# A helical minibinder against a TerB family protein

The starting design is an 88-residue minibinder that rests two helices against its target, a TerB family tellurite resistance protein from Spirosoma. The structures and binding effects that follow may be plausible, but all are computed rather than measured.

Target: MYSPDVAVGLGSLVYALSKVDGQLQPEEINVMRRLLAGSPYSDLAISALFLQENVGETSEKAYAFGLRRMAHDRVKLDVQTEKWFVNILWRVAMAYEGVSGEERAFIRRFRSDLQRVQARCDTLIRQRPD

Starting design: MTEEEREIRAVLIDIVEYAISKLRELKEKYRRRKREVRRRRRRGSEDDEEELREMKRKLKKLKKFIIRYAKLIGPNADVFIERVRRVR

Predicted complex (target, then binder):
């Protein structure tokens, strides 16, 4: 279970991945839709992807926007959800012409950054609110 | 309104405000590029004219998209829709 903010973040991250070395492809959108079918706030995630496409945002800024949304969750993502998000990115990257070196680097960076953000989130949750 | 509905609405407002900011940025880029193209006193190249058409199409598409999403906000959606329409 994850928040609407995290779902928006995921959509932005899928967009950022698709733009790292090319353009968003229909095959990538279809994979995302299939993987998110029945998941929490799937409409918001897909909507966020299309928003970034309509904005024409850069991969770097869409990445930062998405990661920031995942950093704001007061409930830490469990390890299985983190692995599932990483798997979504791999499946999207494989959807069109295989996984490029840039896409591999993107996904490894995301895995590392997500772990870092969730570790900081865990620390803040343990601190007493005023 | 439930706590979940309140949270979804807040996220939608954030997204719409982000998108309006991006629309303003794109509009300013279009105005600058249009001025540059018009400053050349000879006939504009086909590449320049195609670039301007593409930017204008992108602006129009983004406006429509933001309005669609602003409607999902529900209460006070008209405030955001009007702000989009006033971007030029």
């Amino acid at each position: 279970m994850y928040s609407p903010d995290v779902a928006v973040g995921l959509g932005s991250l899928v967009y950022a991945l698709s733009k790292v070395d090319g353009q968003l492809q229909p095959e990538e959108i279809n994979v995302m839709r299939r993987l998110l079918a029945g998941s929490p706030y799937s409409d918001l995630a897909i909507s966020a992807l299309f928003l970034q496409e309509n904005v024409g945002e850069t991969s770097e800024k869409a990445y930062a926007f998405g990661l920031r949304r995942m950093a704001h969750d007061r409930v830490k993502l469990d390890v299985q959800t983190e692995k599932w998000f990483v798997n979504i990115l791999w499946r999207v990257a494989m959807a069109y012409e295989g996984v490029s070196g840039e896409e591999r680097a993107f996904i490894r960076r995301f895995r590392s950054d997500l772990q870092r953000v969730q570790a900081r989130c865990d620390t803040l949750i343990r601190q007493r609110p005023d | 309104m439930t706590e979940e509905e309140r949270e979804i609405r807040a996220v939608l407002i954030d997204i719409v405000e982000y998108a309006i900011s991006k629309l303003r940025e794109l509009k300013e880029k279009y105005r600058r590029r249009k001025r540059e193209v018009r400053r050349r006193r000879r006939r504009g190249s086909e590449d320049d004219e195609e670039e301007l058409r593409e930017m204008k199409r992108k602006l129009k598409k983004l406006k429509k998209f933001i309005i669609r999403y602003a409607k999902l906000i529900g209460p006070n959606a008209d405030v955001f829709i009007e702000r989009v329409r006033r971007v030029r």

The binder's helix 1 runs from the target's P4 and Y41, past L51, to V55 and E57. Helix 2 lies along the target's S47 to V55. Each step mutates the template, meaning the best design so far, and is compared with it.

## The middle of helix 1

Does V11->Y hurt or help binding? It hurts badly, the prediction says. The binder's V11 nestles against the target's P4 and D5, whereas the tyrosine variant cannot be placed reliably. The ring is probably too large for this spot.

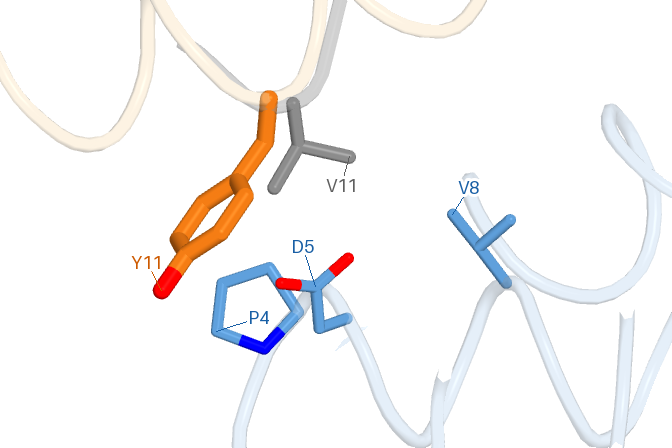
V11->Y laid onto the earlier design's pose near the target's P4, D5 and V8, with the old side chain gray, the new one orange and target residues blue. Throughout, dashed lines are the polar contacts of just the one model drawn; the discussion ignores those that don't recur across predictions.

What is your best estimate: does D14->V/K22->G strengthen, weaken or preserve binding? It preserves it, by this estimate, and the template stays. Position 14 trades a salt bridge with the target's R69 for nonpolar contact with its F65 and R69. Glycine at 22 loses a salt bridge to the target's E57 and most contact with V55, but also escapes the like charge of the target's K61. Gains and losses may cancel.

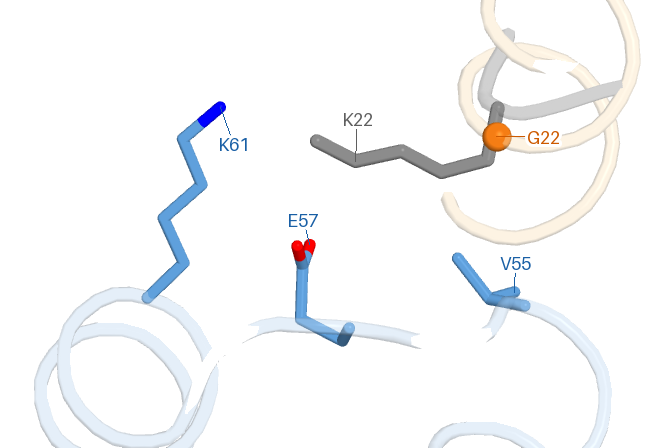
K22->G near the target's V55, E57 and K61.

Does V11->Q/D14->M improve recognition of the target? No, predicted recognition worsens sharply. No dependable pose remains to replace the template's contacts with the target's P4, D5 and R69. The earlier tyrosine result casts suspicion on position 11, but this pair cannot settle it.

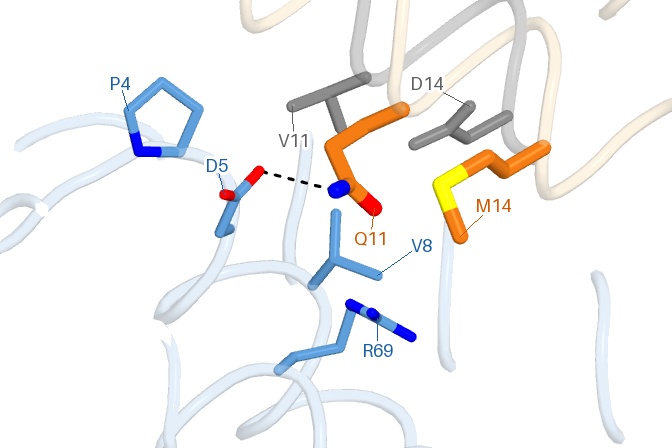
V11->Q/D14->M near the target's P4, D5, V8 and R69.

## The start of helix 1 and the aromatic contacts

With E7->D/F65->G, is binding tightened or loosened? Greatly loosened, by the look of the model. The shorter aspartate hardly reaches the target's P4. On helix 2, the binder's F65 covers the target's F50, L51 and N54, while glycine only grazes the last two. Losing that hydrophobic cover is the likelier cause, though neither mutation is tested alone.

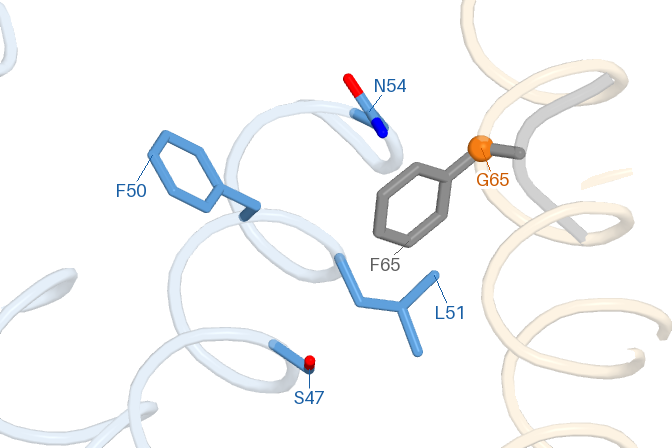
The binder's F65->G near the target's S47, F50, L51 and N54.

Is V11->I an upgrade over the template? No, it is a steep predicted downgrade. Isoleucine still meets the target's P4 and D5, but the binder's E4 no longer lies against the target's Y41, and its E7 leaves P4. Even one extra carbon seems to pry this end of the helix away, a size limit that would also fit the tyrosine and glutamine results.

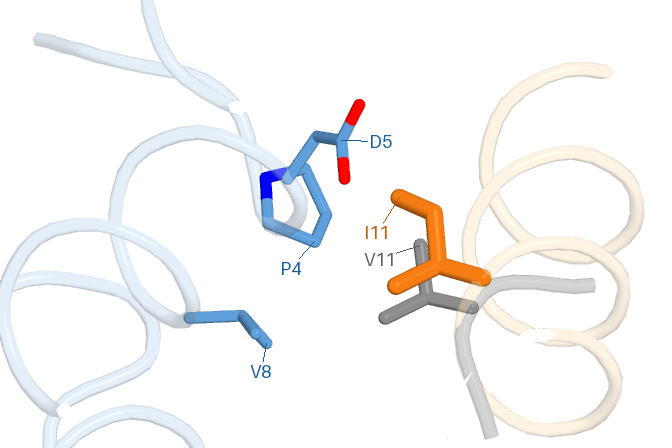
V11->I near the target's P4, D5 and V8.

Hypothetically, would E4->R/Y18->F make this a worse binder or a better one? Much worse, as modelled. Arginine keeps the hydrogen bond to the target's Y41 but loses the snug contact. Phenylalanine touches the target's L51 and F65, but lacks the hydroxyl needed for Y18's hydrogen bonds to Q52 and E57. Either loss could matter.

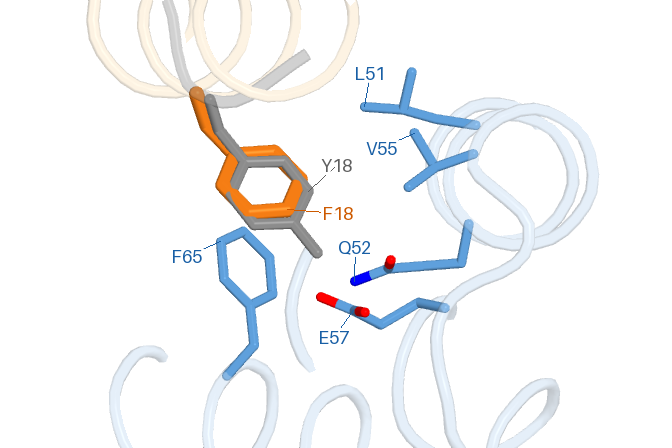
Y18->F near the target's L51, Q52, V55, E57 and F65.

Does E4->R/Y18->P hurt or help? It is predicted to hurt severely. The model finds no trustworthy arrangement, so there are no new contacts to read. Proline removes the tyrosine's ring and hydroxyl and probably disrupts helix 1, although E4->R is again a possible contributor.

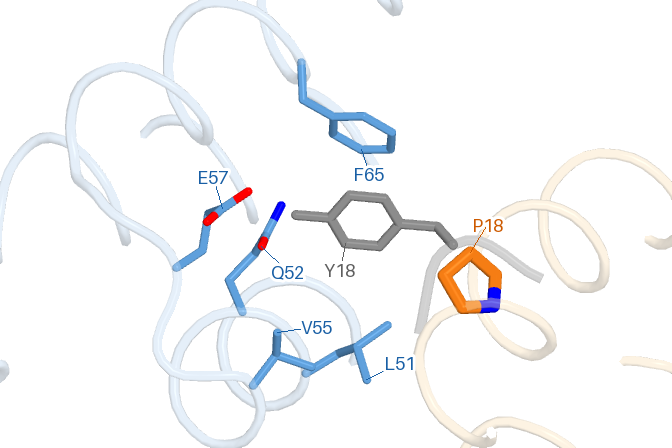
Y18->P near the target's L51, Q52, V55, E57 and F65.

Would you estimate that E7->M strengthens, weakens or preserves binding? It preserves it, by this estimate, and is not kept. Methionine lies against the target's P4 as glutamate does, suggesting that the charge is dispensable. Elsewhere, the binder's Y18 gains the target's L51, its I8 loses P4, and its D14 nears the like-charged D5.

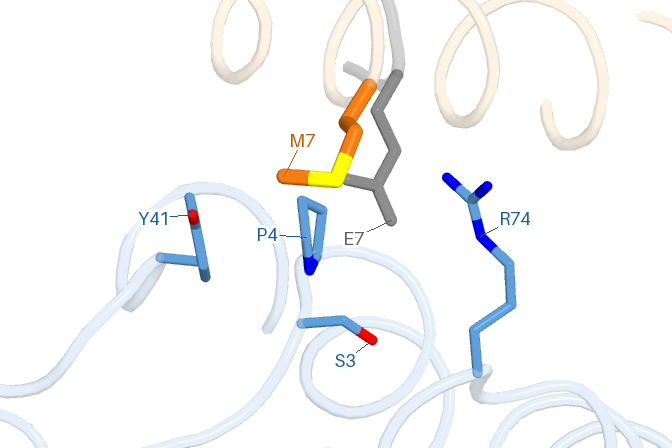
E7->M near the target's S3, P4, Y41 and R74.

Does E7->A/F65->M confer better recognition? No, predicted recognition is about the same, and the template stands. Alanine scarcely meets the target's P4, while methionine covers F50, L51 and N54 as the ring does. Since shortening position 7 is tolerated here, the earlier glycine at the binder's position 65 looks more suspect. That site seems to need hydrophobic bulk, aromatic or not.

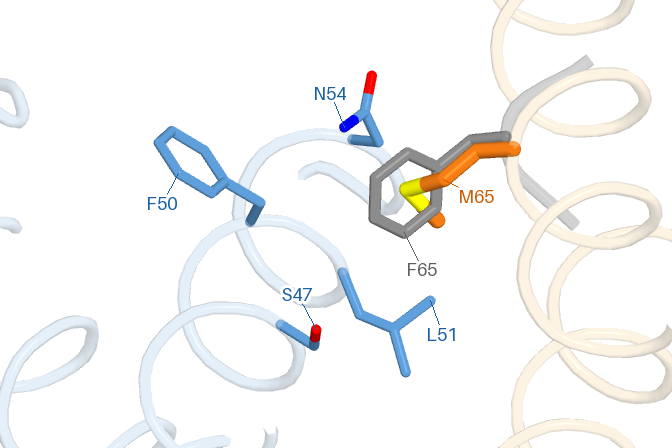
The binder's F65->M near the target's S47, F50, L51 and N54.

## Around the target's L51 and V55

With I15->M/L26->K, is binding tightened or loosened? Tightened, by the look of the model, and this becomes the template. Methionine keeps isoleucine's contacts with the target's V8 and L51 and adds A48, plausibly because its longer, flexible chain reaches further. L26 has no lasting target contact, whereas lysine lies along the target's V55 and hydrogen-bonds to its backbone. The credit cannot be divided between them.

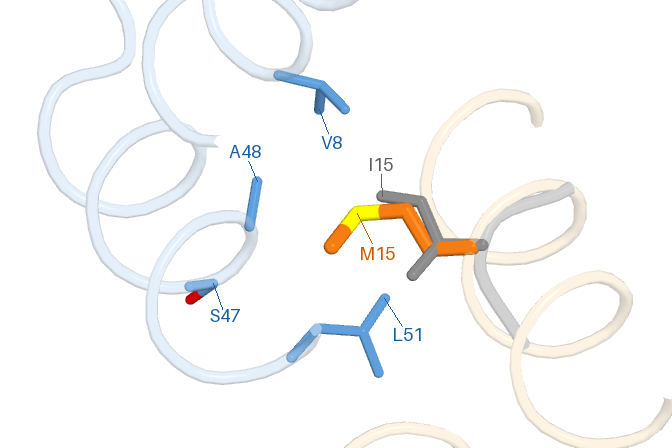
I15->M near the target's V8, S47, A48 and L51.

Is I66->L an upgrade over this new template? Yes, it is a predicted upgrade, and it is carried forward too. On helix 2, isoleucine makes no consistent target contact, and leucine just brushes the target's L51. So light a touch hardly explains the gain. Leucine, which favors helices more than isoleucine does, may help the binder hold its shape.

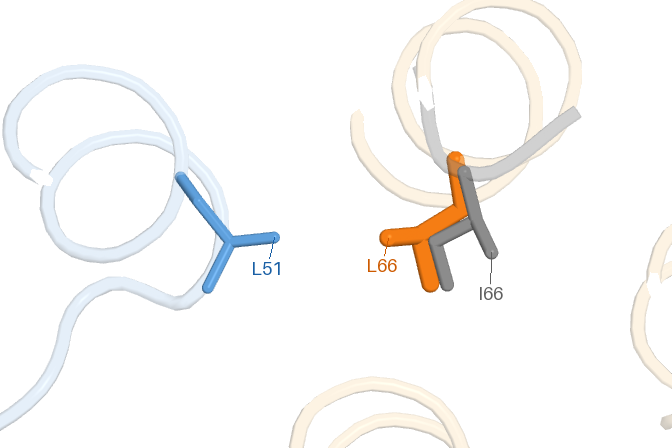
I66->L near the target's L51.

Would K61->W/L62->I, hypothetically, make the binder worse or better? Far worse, as computed. The binder's K61 only skims the target's N54, while tryptophan spreads over F50, L51 and N54. Isoleucine retains leucine's contacts with N54 and V55. Across on helix 1, however, L12 loses the target's L44, and M15 loses the target's L51 and F65. The added contact on helix 2 may come at the cost of unseating helix 1.

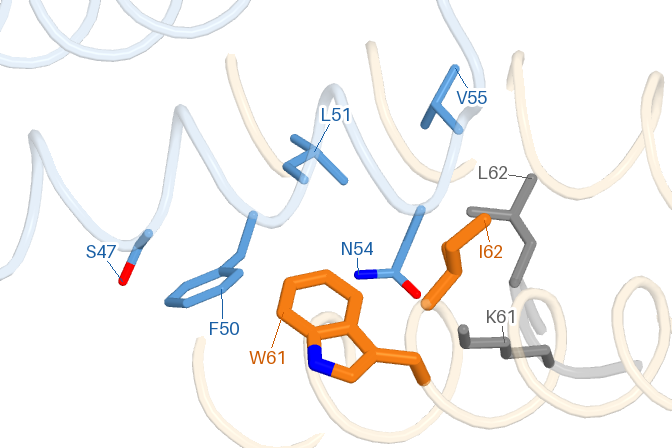
The binder's K61->W/L62->I near the target's S47, F50, L51, N54 and V55.

## Along the two helices

Does D14->A/Y69->L hurt or help? Neither, the prediction says, so the template holds. Alanine gives up the salt bridge to the target's R69 but also ends a likely repulsion with D5. Leucine loses the tyrosine's hydrogen bond to the target's S47 and only lightly meets S47 and L51. The binder's M15 meanwhile gains S47 and loses the target's F65. Neither polar link appears essential.

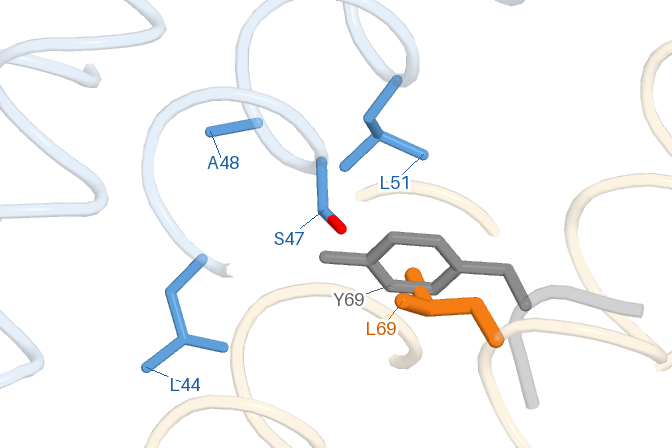
Y69->L near the target's L44, S47, A48 and L51.

On the present template, do you expect E7->M to strengthen, weaken or preserve binding? It preserves it, by this estimate, and is again left out. Methionine keeps the contact with the target's P4 and removes a negative charge near D5, so that repulsion probably costs little.

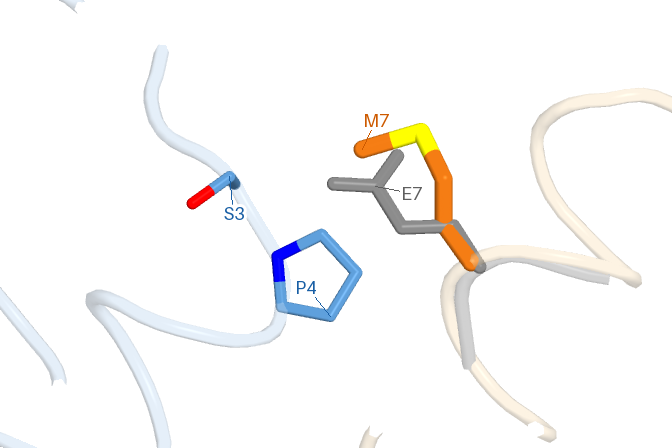
E7->M near the target's S3 and P4.

Does K61->R in the binder improve recognition? No, predicted recognition is essentially unaffected, and lysine stays. Both side chains are long and positive, and both merely graze the target's N54.

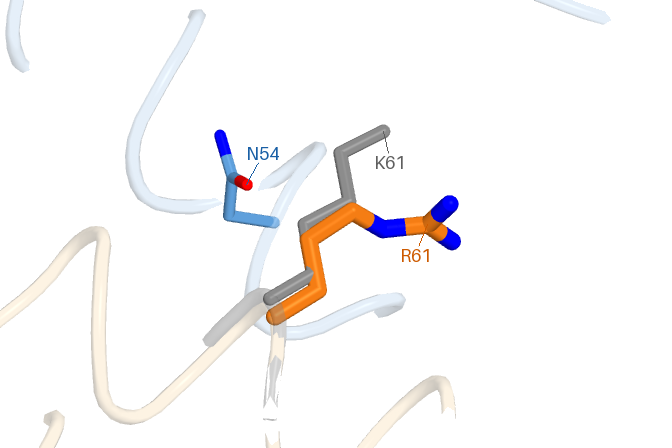
The binder's K61->R near the target's N54.

With R6->K, is binding tightened or loosened? Seemingly neither, in the model, so arginine stays. Neither residue at this helix 1 position keeps in touch with the target, and the charge is unchanged.

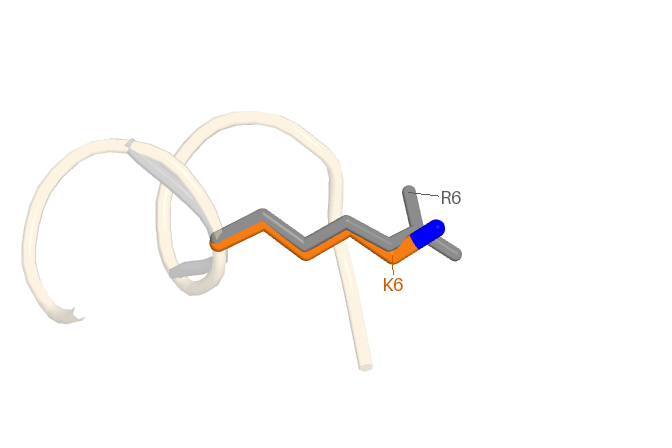
R6->K, with no target residue close enough to be drawn.

## The interface as a whole

The best design carries I15->M/L26->K/I66->L. It is predicted to bind far better than the starting design, and its interface is modelled with confidence.

Final design: MTEEEREIRAVLIDMVEYAISKLREKKEKYRRRKREVRRRRRRGSEDDEEELREMKRKLKKLKKFLIRYAKLIGPNADVFIERVRRVR

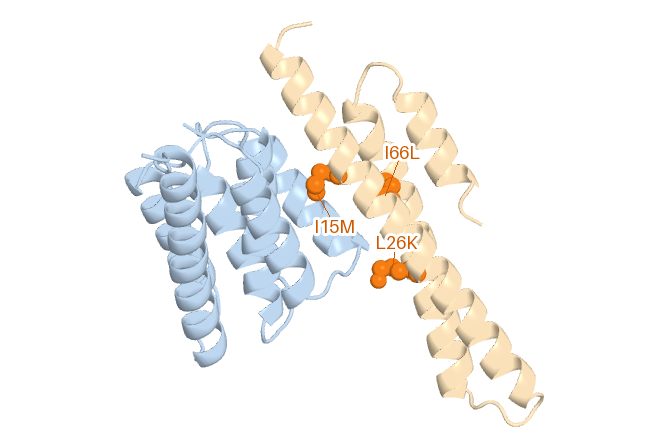
The whole final complex, with the target pale blue, the binder pale orange and the side chains that differ from the start as orange spheres.

What does this target want from a binder? The predictions favor a hydrophobic center around the target's L51, supplied by methionine at binder position 15 and phenylalanine or methionine at 65, with leucine at 66 alongside. They favor valine at 11, against the target's P4, D5 and V8. Lysine at 26, bonding to the backbone of the target's V55, is favored together with M15. The binder's Y18, bonding to the target's Q52 and E57, and its E4, against Y41, are best retained, though they are only ever changed together.

Binder positions 6, 7, 14, 22 and 69 appear more forgiving. The predictions argue against larger side chains at 11, and against the combinations that put proline at 18, glycine at 65, or tryptophan at 61 beside isoleucine at 62.